# Designing a minibinder against a bacterial SnoaL-like domain

Target, a SnoaL-like domain-containing protein: MSANALSNEQAVAMVQAAEMNFGSGNVPAILAGLTDDVVIQFADVPEIHGKTDAEKFLNARFSRQKNYQLKKTMRMLQGNMVGNFWAGTWEDAQTGRRMAGRGTEFWTVVDGRVKLWEATFNVWDADAGPKPAVL

Starting binder, 92 residues: DDDDDDDDDDDSEEVTARFFIEYLIQQLRIIKKEGSSGAIASKGIAVLEKIKNSKNAKKVLKEAKKYYNSTMKKILAEELKSSSSSSSSSSS

A model of the two together, with the target as the first chain:
Amino acid sequence: MSANALSNEQAVAMVQAAEMNFGSGNVPAILAGLTDDVVIQFADVPEIHGKTDAEKFLNARFSRQKNYQLKKTMRMLQGNMVGNFWAGTWEDAQTGRRMAGRGTEFWTVVDGRVKLWEATFNVWDADAGPKPAVL
Amino acid sequence: DDDDDDDDDDDSEEVTARFFIEYLIQQLRIIKKEGSSGAIASKGIAVLEKIKNSKNAKKVLKEAKKYYNSTMKKILAEELKSSSSSSSSSSS
Repeated sequence: MSANALSNEQAVAMVQAAEMNFGSGNVPAILAGLTDDVVIQFADVPEIHGKTDAEKFLNARFSRQKNYQLKKTMRMLQGNMVGNFWAGTWEDAQTGRRMAGRGTEFWTVVDGRVKLWEATFNVWDADAGPKPAVL
Repeated sequence: DDDDDDDDDDDSEEVTARFFIEYLIQQLRIIKKEGSSGAIASKGIAVLEKIKNSKNAKKVLKEAKKYYNSTMKKILAEELKSSSSSSSSSSS
């Protein structure tokens, strides 16, 4: 069974919806966009499998990430794989600091829902600026 | 929203608006099927279907986003009530 190819319009719509759902911390809406057997590879977080663990991860994430001002832009589409770039700022409820970040994500889409979510990104203290690991 | 300049008379923008509204409806259908927020999702679907079928879908894209966000806020609030009262979340 091949995953159906997406049109450019469908890919843009998915990225725009994700921008709204993640920007509001809406875990039910995010989960609705994932397959039951989703795999999440989120930077250096241990690999997450299935909606139950995805929900735990997202709840933990948004318990800290507040006032998320997010921009996501669709960058690439190949068959059923969507690439997006994001940048945003938020407040860390645990430390009280303003954070910034940017990253690139690939989504493998099946039946309109993300089955594989690959994300790489960096985050830093917004007031201090980026803190590169390799420089 | 990334900008307010929606007055382009480009056919591709109308097609994009229609696909976006359809995608939002699809997300609500999943929530209706899977969650305790089915009534809230159903109301959102009905409003978005009406907007999608309007003659000027491009002009109403802002309105569709607004209704979707309002619907999702209600769904989030309802799911948080259910989540805070649920003590067993694994294995069922």

The site is a mostly helical face of the target. Binder helix 1 runs from target Glu9, past Ala13, Met14 and Ala17, to Ala32 and the charged Lys51 and Arg113. Binder helix 3 lies alongside, over target Met20, Asn26, Pro28 and Ala29.

Nothing here has been tested at the bench: the structures and all effects on binding are computed predictions.

## Round 1: Y23W

Y23W ranks lower than the starting design. Binder Tyr23, on helix 1, rests against target Met14 and Ala17, whereas the tryptophan variant cannot be placed with confidence. The larger indole may not fit there, and tyrosine stays.

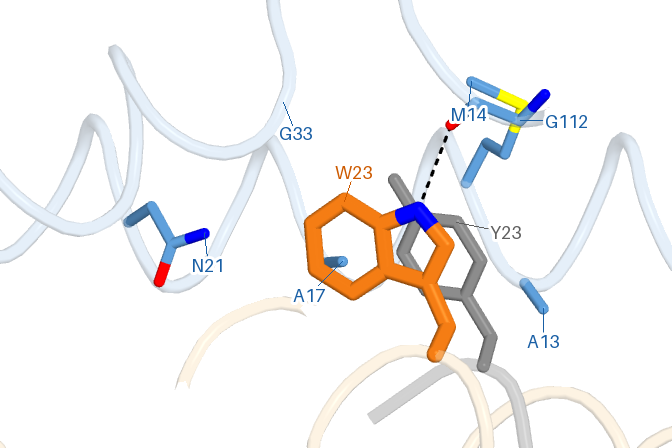
Y23W near target Met14 and Ala17, with the old side chain gray, the new one orange and target residues blue. Throughout, dashed lines are the polar contacts of just the one model drawn; the text goes by what most predictions agree on, which may be fewer bonds.

## Round 2: S12R/Q26M/I30E

These helix 1 swaps together rank far higher and give the new working design. Binder Glu30 keeps the isoleucine's packing against target Ala32 and Arg113 and adds a salt bridge to that arginine, which binder Glu34 gives up. Binder Met26 lies against target Arg113, where glutamine only grazed Asp111 and Gly112.

Binder Arg12 just reaches target Glu9, while serine had no lasting contact, and binder Thr16 now meets target Val12. The new charge pair is an attractive explanation, but the credit cannot be divided.

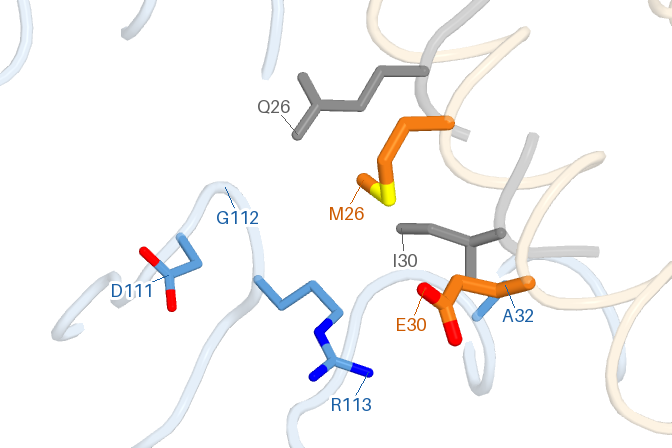
I30E and Q26M with target Ala32, Asp111, Gly112 and Arg113.

## Round 3: R12M/E30D/L76Y

This combination is predicted to be very damaging and is dropped. The model finds no reliable placement, so there are no new contacts to read. The swaps remove the binder's positive charge near target Glu9, shorten its acid facing Arg113, and enlarge the helix 3 side chain on Pro28. Any of these could contribute.

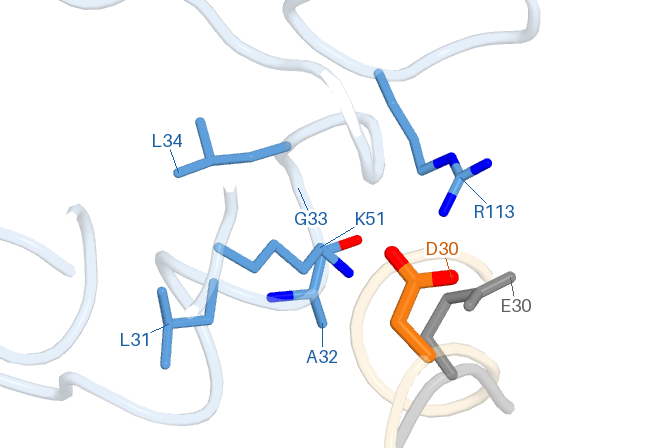
E30D, laid onto the earlier design's pose, near target Ala32, Lys51 and Arg113.

## Round 4: T16I

T16I outperforms the working design in silico and is carried forward. Both side chains touch target Glu9, Val12 and Ala13, but isoleucine replaces a hydroxyl with hydrocarbon, which probably suits the valine and alanine better. One helical turn away, binder Arg12 gains a hydrogen bond to target Asn8 and a salt bridge with Glu9.

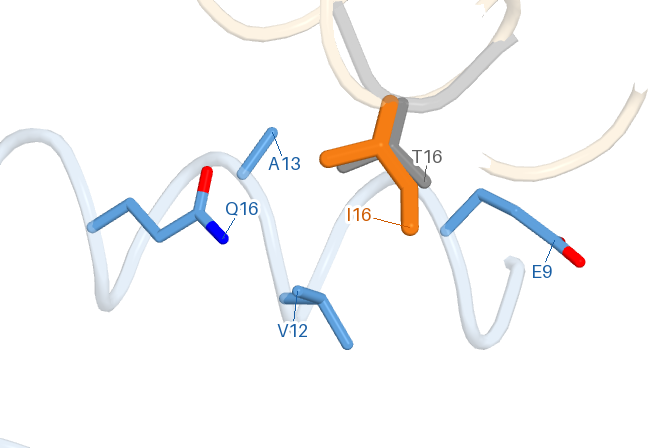
T16I with target Glu9, Val12, Ala13 and Gln16.

## Round 5: I16Y/I31H/Y68H

Together these swaps are expected to hurt badly, and none is kept. The original binder residues all cover nonpolar surface: Ile16 on target Val12 and Ala13, Ile31 on Pro28, and Tyr68 on Met20. With a bulky tyrosine and two polar histidines in their places, the binding mode becomes uncertain. Crowding and poorer hydrophobic packing are both plausible causes.

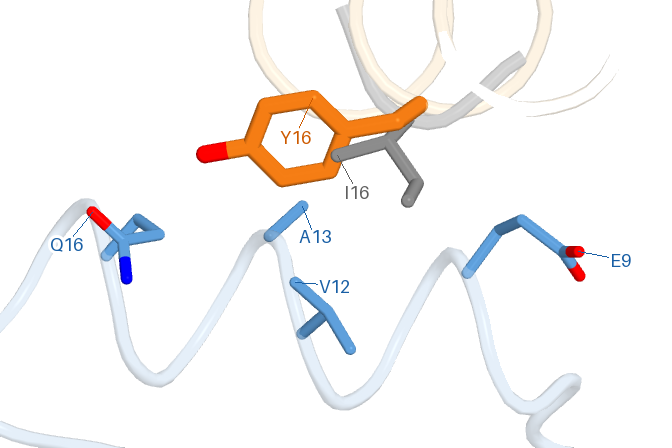
I16Y with target Glu9, Val12, Ala13 and Gln16.

## Round 6: M26L

M26L is predicted to be tolerated, ranking about level. Binder Leu26 sits against target Gly112, where methionine lay on Arg113. Either hydrophobic side chain seems adequate at this edge of the site, and the working design retains methionine.

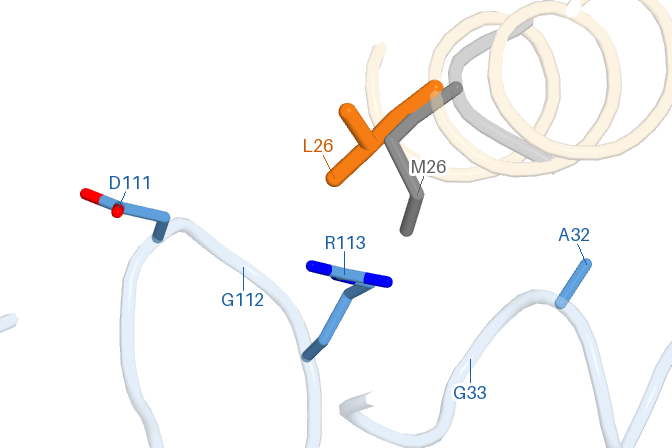
M26L with target Asp111, Gly112 and Arg113.

## Round 7: E30D

On its own, E30D ranks far lower, so glutamate stays. Binder Asp30 still forms the salt bridge with target Arg113, but no longer packs against that residue or Ala32. Binder Ile31 also loses target Pro28. Charge alone appears insufficient: glutamate's extra methylene probably lets it pair with the arginine while covering the surface beneath. This swap could account for much of the loss in round 3.

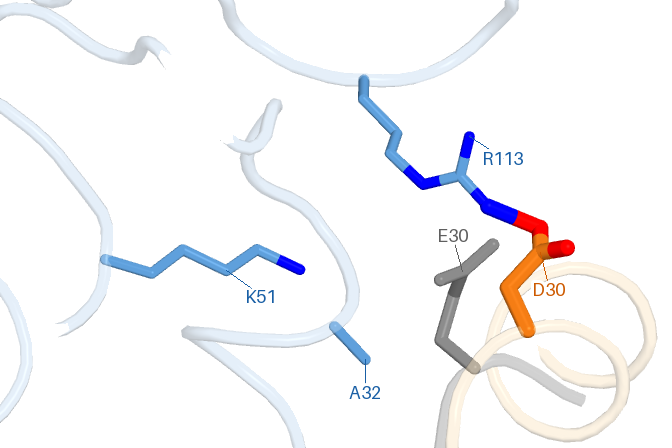
E30D with target Ala32, Lys51 and Arg113.

## Round 8: F20D

The prediction for F20D is severely damaging, and the swap is discarded. Binder Phe20 lies mid-interface across target Gln16, Ala17 and Met20, while the aspartate variant has no dependable position on the target. Trading a broad ring for a small charge presumably sacrifices packing and makes this spot costly to bury.

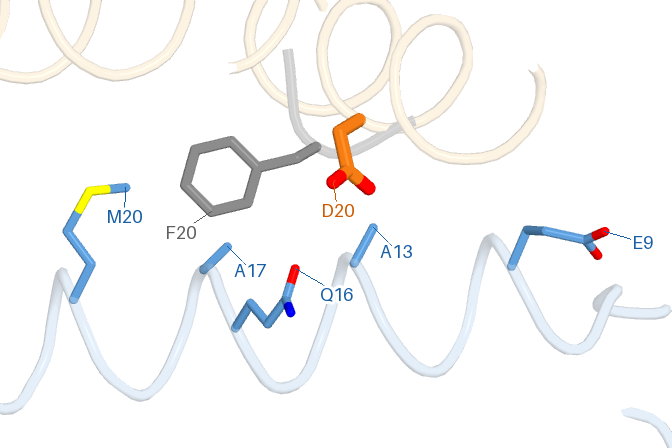
F20D with target Gln16, Ala17 and Met20.

## Round 9: Y23F/E30L/L76Y

This set underperforms by a wide margin in silico and is left behind. Binder Phe23 keeps the tyrosine's contact with target Met14 and adds Gln10 and Ala13, while binder Tyr76 meets Pro28 as leucine did. Binder Leu30 still covers target Ala32 and Arg113 but cannot form the salt bridge, making it a reasonable, unproven suspect. Packing also disappears between binder Arg12 and target Glu9, and between binder Ile31 and target Pro28.

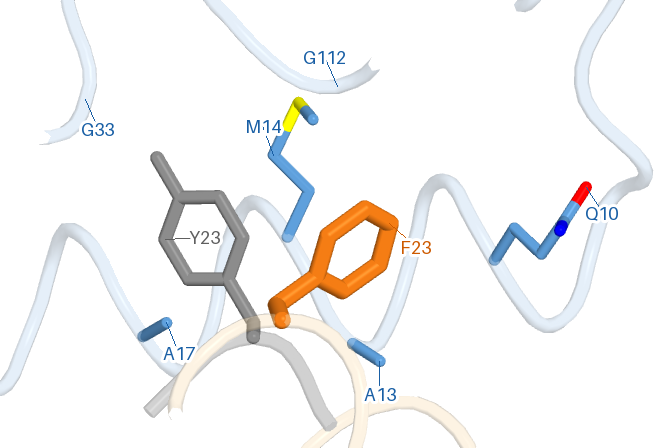
Y23F with target Gln10, Ala13, Met14 and Ala17.

## Round 10: M72L

M72L leaves the ranking essentially unchanged. On helix 3, binder Met72 touches target Asn26 and Pro28; leucine keeps Asn26 and exchanges Pro28 for Ala29. One medium-sized hydrophobe apparently serves as well as the other, and methionine remains.

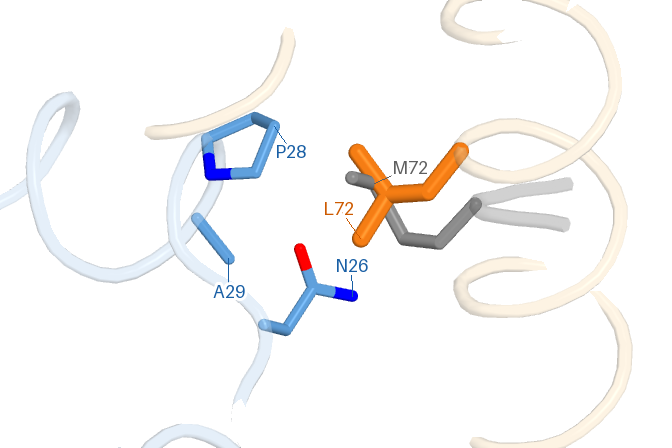
M72L with target Asn26, Pro28 and Ala29.

## Round 11: Y68F

Y68F is predicted to be advantageous and joins the working design. Without the hydroxyl, this helix 3 ring stays on target Met20 and also reaches Ala29. Binder Gln27 gains packing on that alanine too, although binder Leu24 leaves target Met20. A wholly nonpolar ring probably settles more easily between the methionine and alanine.

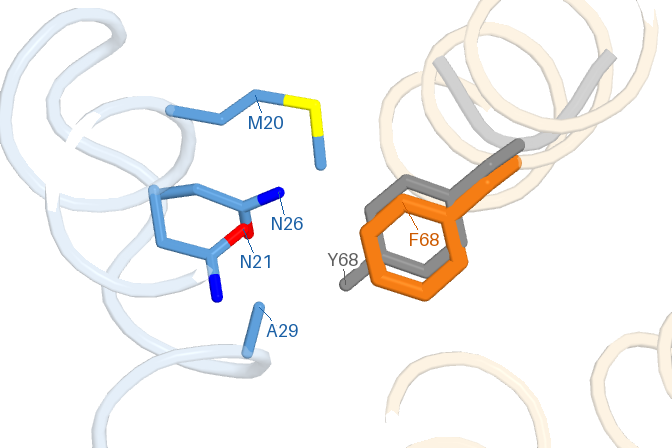
Y68F with target Met20, Asn21, Asn26 and Ala29.

## Round 12: I31K/E34D/E79Q

These swaps rank much lower and are not adopted. Binder Lys31 only skims target Pro28 and Ala32, which isoleucine covered, and the shorter binder Asp34 loses glutamate's salt bridge to target Lys51. Binder residue 79 stays marginal to target Pro28, while binder Met72 loses target Asn26. The weakened contacts at the end of helix 1 offer the likeliest explanation, though no swap is isolated.

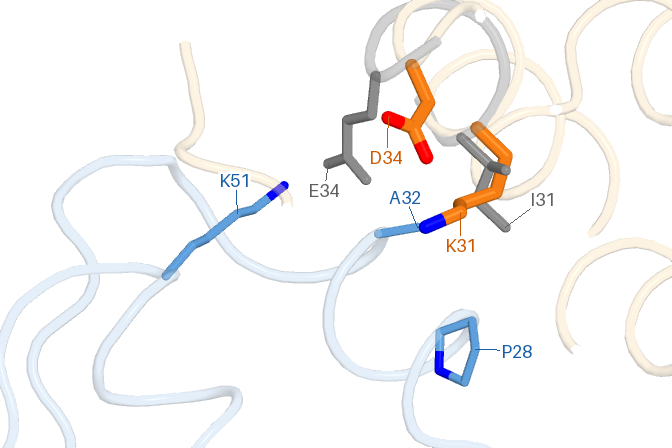
I31K and E34D with target Pro28, Ala32 and Lys51.

## Round 13: I16V/Q27E/F68R

This trio is expected to hurt, so the working design stands. Binder Val16 keeps the same neighbors as isoleucine, and binder Glu27 preserves glutamine's hydrogen bond to target Asn21 and packing on Ala29 and Ala32.

The visible change is binder Arg68, which hydrogen-bonds to target Asn21 but abandons Met20 and Ala29. Binder Met72 and Leu76 also leave target Pro28, and binder Ile31 leaves Ala32. A polar bond seems poor compensation for that packing, though the other swaps may contribute.

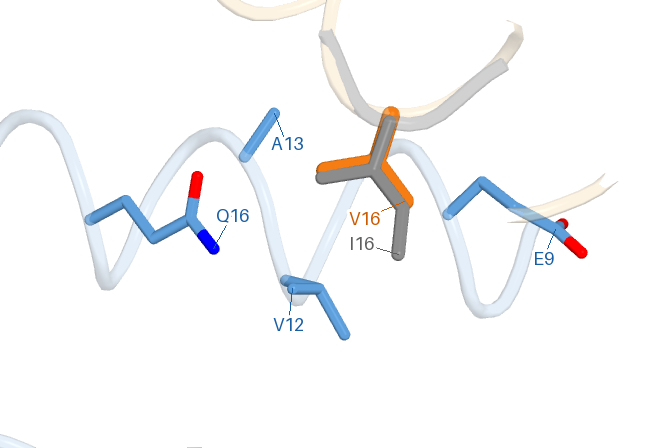
I16V with target Glu9, Val12, Ala13 and Gln16.

## Round 14: E30Q/E34K/I75R

The variant ranks below the working design and is set aside. Binder Gln30 retains the packing on target Ala32 and Arg113, but the salt bridge becomes a hydrogen bond. Binder Lys34 puts a positive charge beside target Lys51, turning attraction into likely repulsion. Binder Arg75 leans more fully on target Pro28 than isoleucine did, while binder Met72 loses target Asn26. The poorer charge match is the natural suspect.

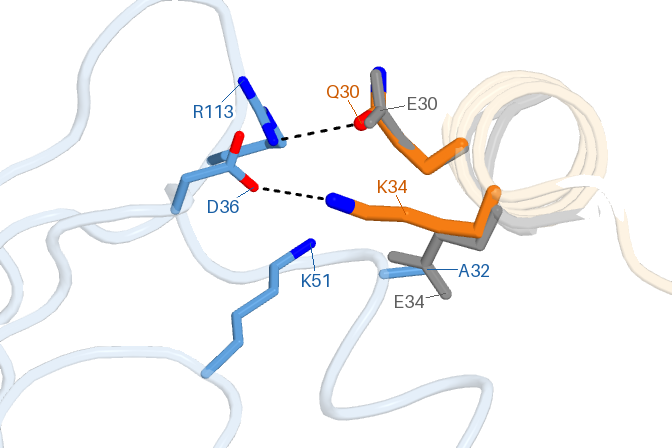
E30Q and E34K with target Ala32, Asp36, Lys51 and Arg113.

## Round 15: F19A

F19A is predicted to be roughly neutral, and phenylalanine is retained. Binder Ala19 keeps target Gln10 but loses Glu9, and target Ala13 passes from binder Ile16 to Phe20. This ring lies against polar side chains, which may explain why it is more dispensable than the neighboring binder Phe20.

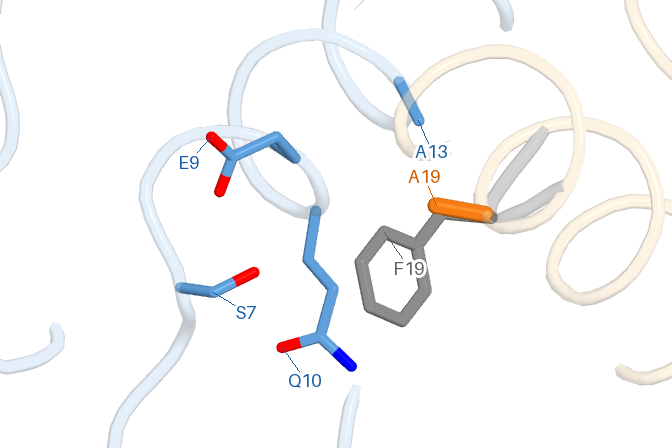
F19A with target Ser7, Glu9, Gln10 and Ala13.

## Round 16: E79I

E79I underperforms sharply in silico and is not kept. Binder Glu79, on helix 3, only brushes target Pro28, and isoleucine makes no persistent contact. Far away, binder Arg12 loses its hydrogen bond to target Asn8 and its packing on Glu9. The local contacts do not explain so large a drop.

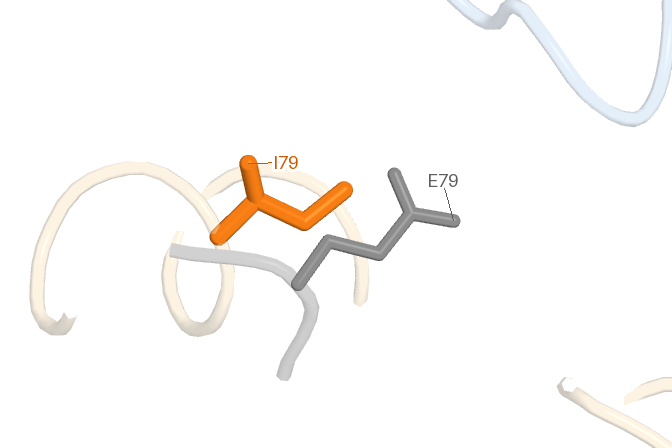
E79I, with the old binder laid onto the new pose and no target residue near enough to draw.

## The final design: S12R/T16I/Q26M/I30E/Y68F

The best design is the one from round 11. It ranks far above the start, and its interface is predicted with confidence.

Final sequence: DDDDDDDDDDDREEVIARFFIEYLIMQLREIKKEGSSGAIASKGIAVLEKIKNSKNAKKVLKEAKKYFNSTMKKILAEELKSSSSSSSSSSS

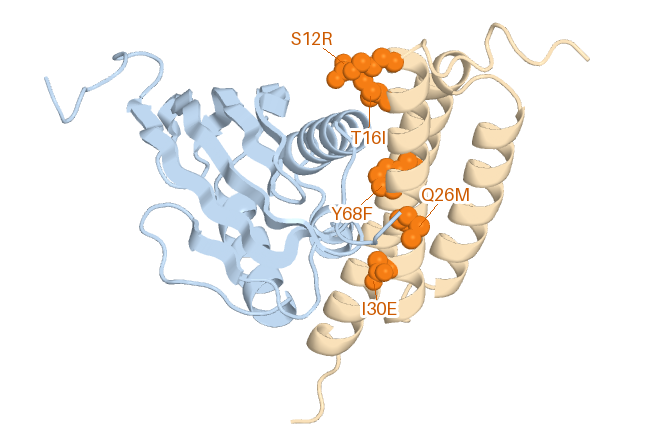
The final complex, target pale blue and binder pale orange, with side chains that differ from the start as orange spheres.

## What this target wants

The predictions favor a hydrophobic center with matched charges at each end. In the center, they favor binder Ile16 over threonine on target Val12 and Ala13, Phe20 across Ala17 and Met20, and Phe68 over tyrosine on Met20 and Ala29. Binder Tyr23 covers target Met14, while binder Ile31, Met72 and Leu76 surround Pro28.

At one end, binder Arg12 pairs with target Glu9. At the other, binder Glu30 supplies both charge and packing against target Arg113, and binder Glu34 reaches Lys51. Between them, binder Gln27 hydrogen-bonds to target Asn21. Binder positions 26 and 72 accept leucine, and 19 accepts alanine.

On the binder, the predictions argue against aspartate at 20 or 30, tryptophan at 23 and, for unclear reasons, isoleucine at 79. Less firmly, because these swaps came in combinations, they disfavor polar or charged residues at 31 and 68, a bulky ring at 16, and a shortened or reversed charge at 34.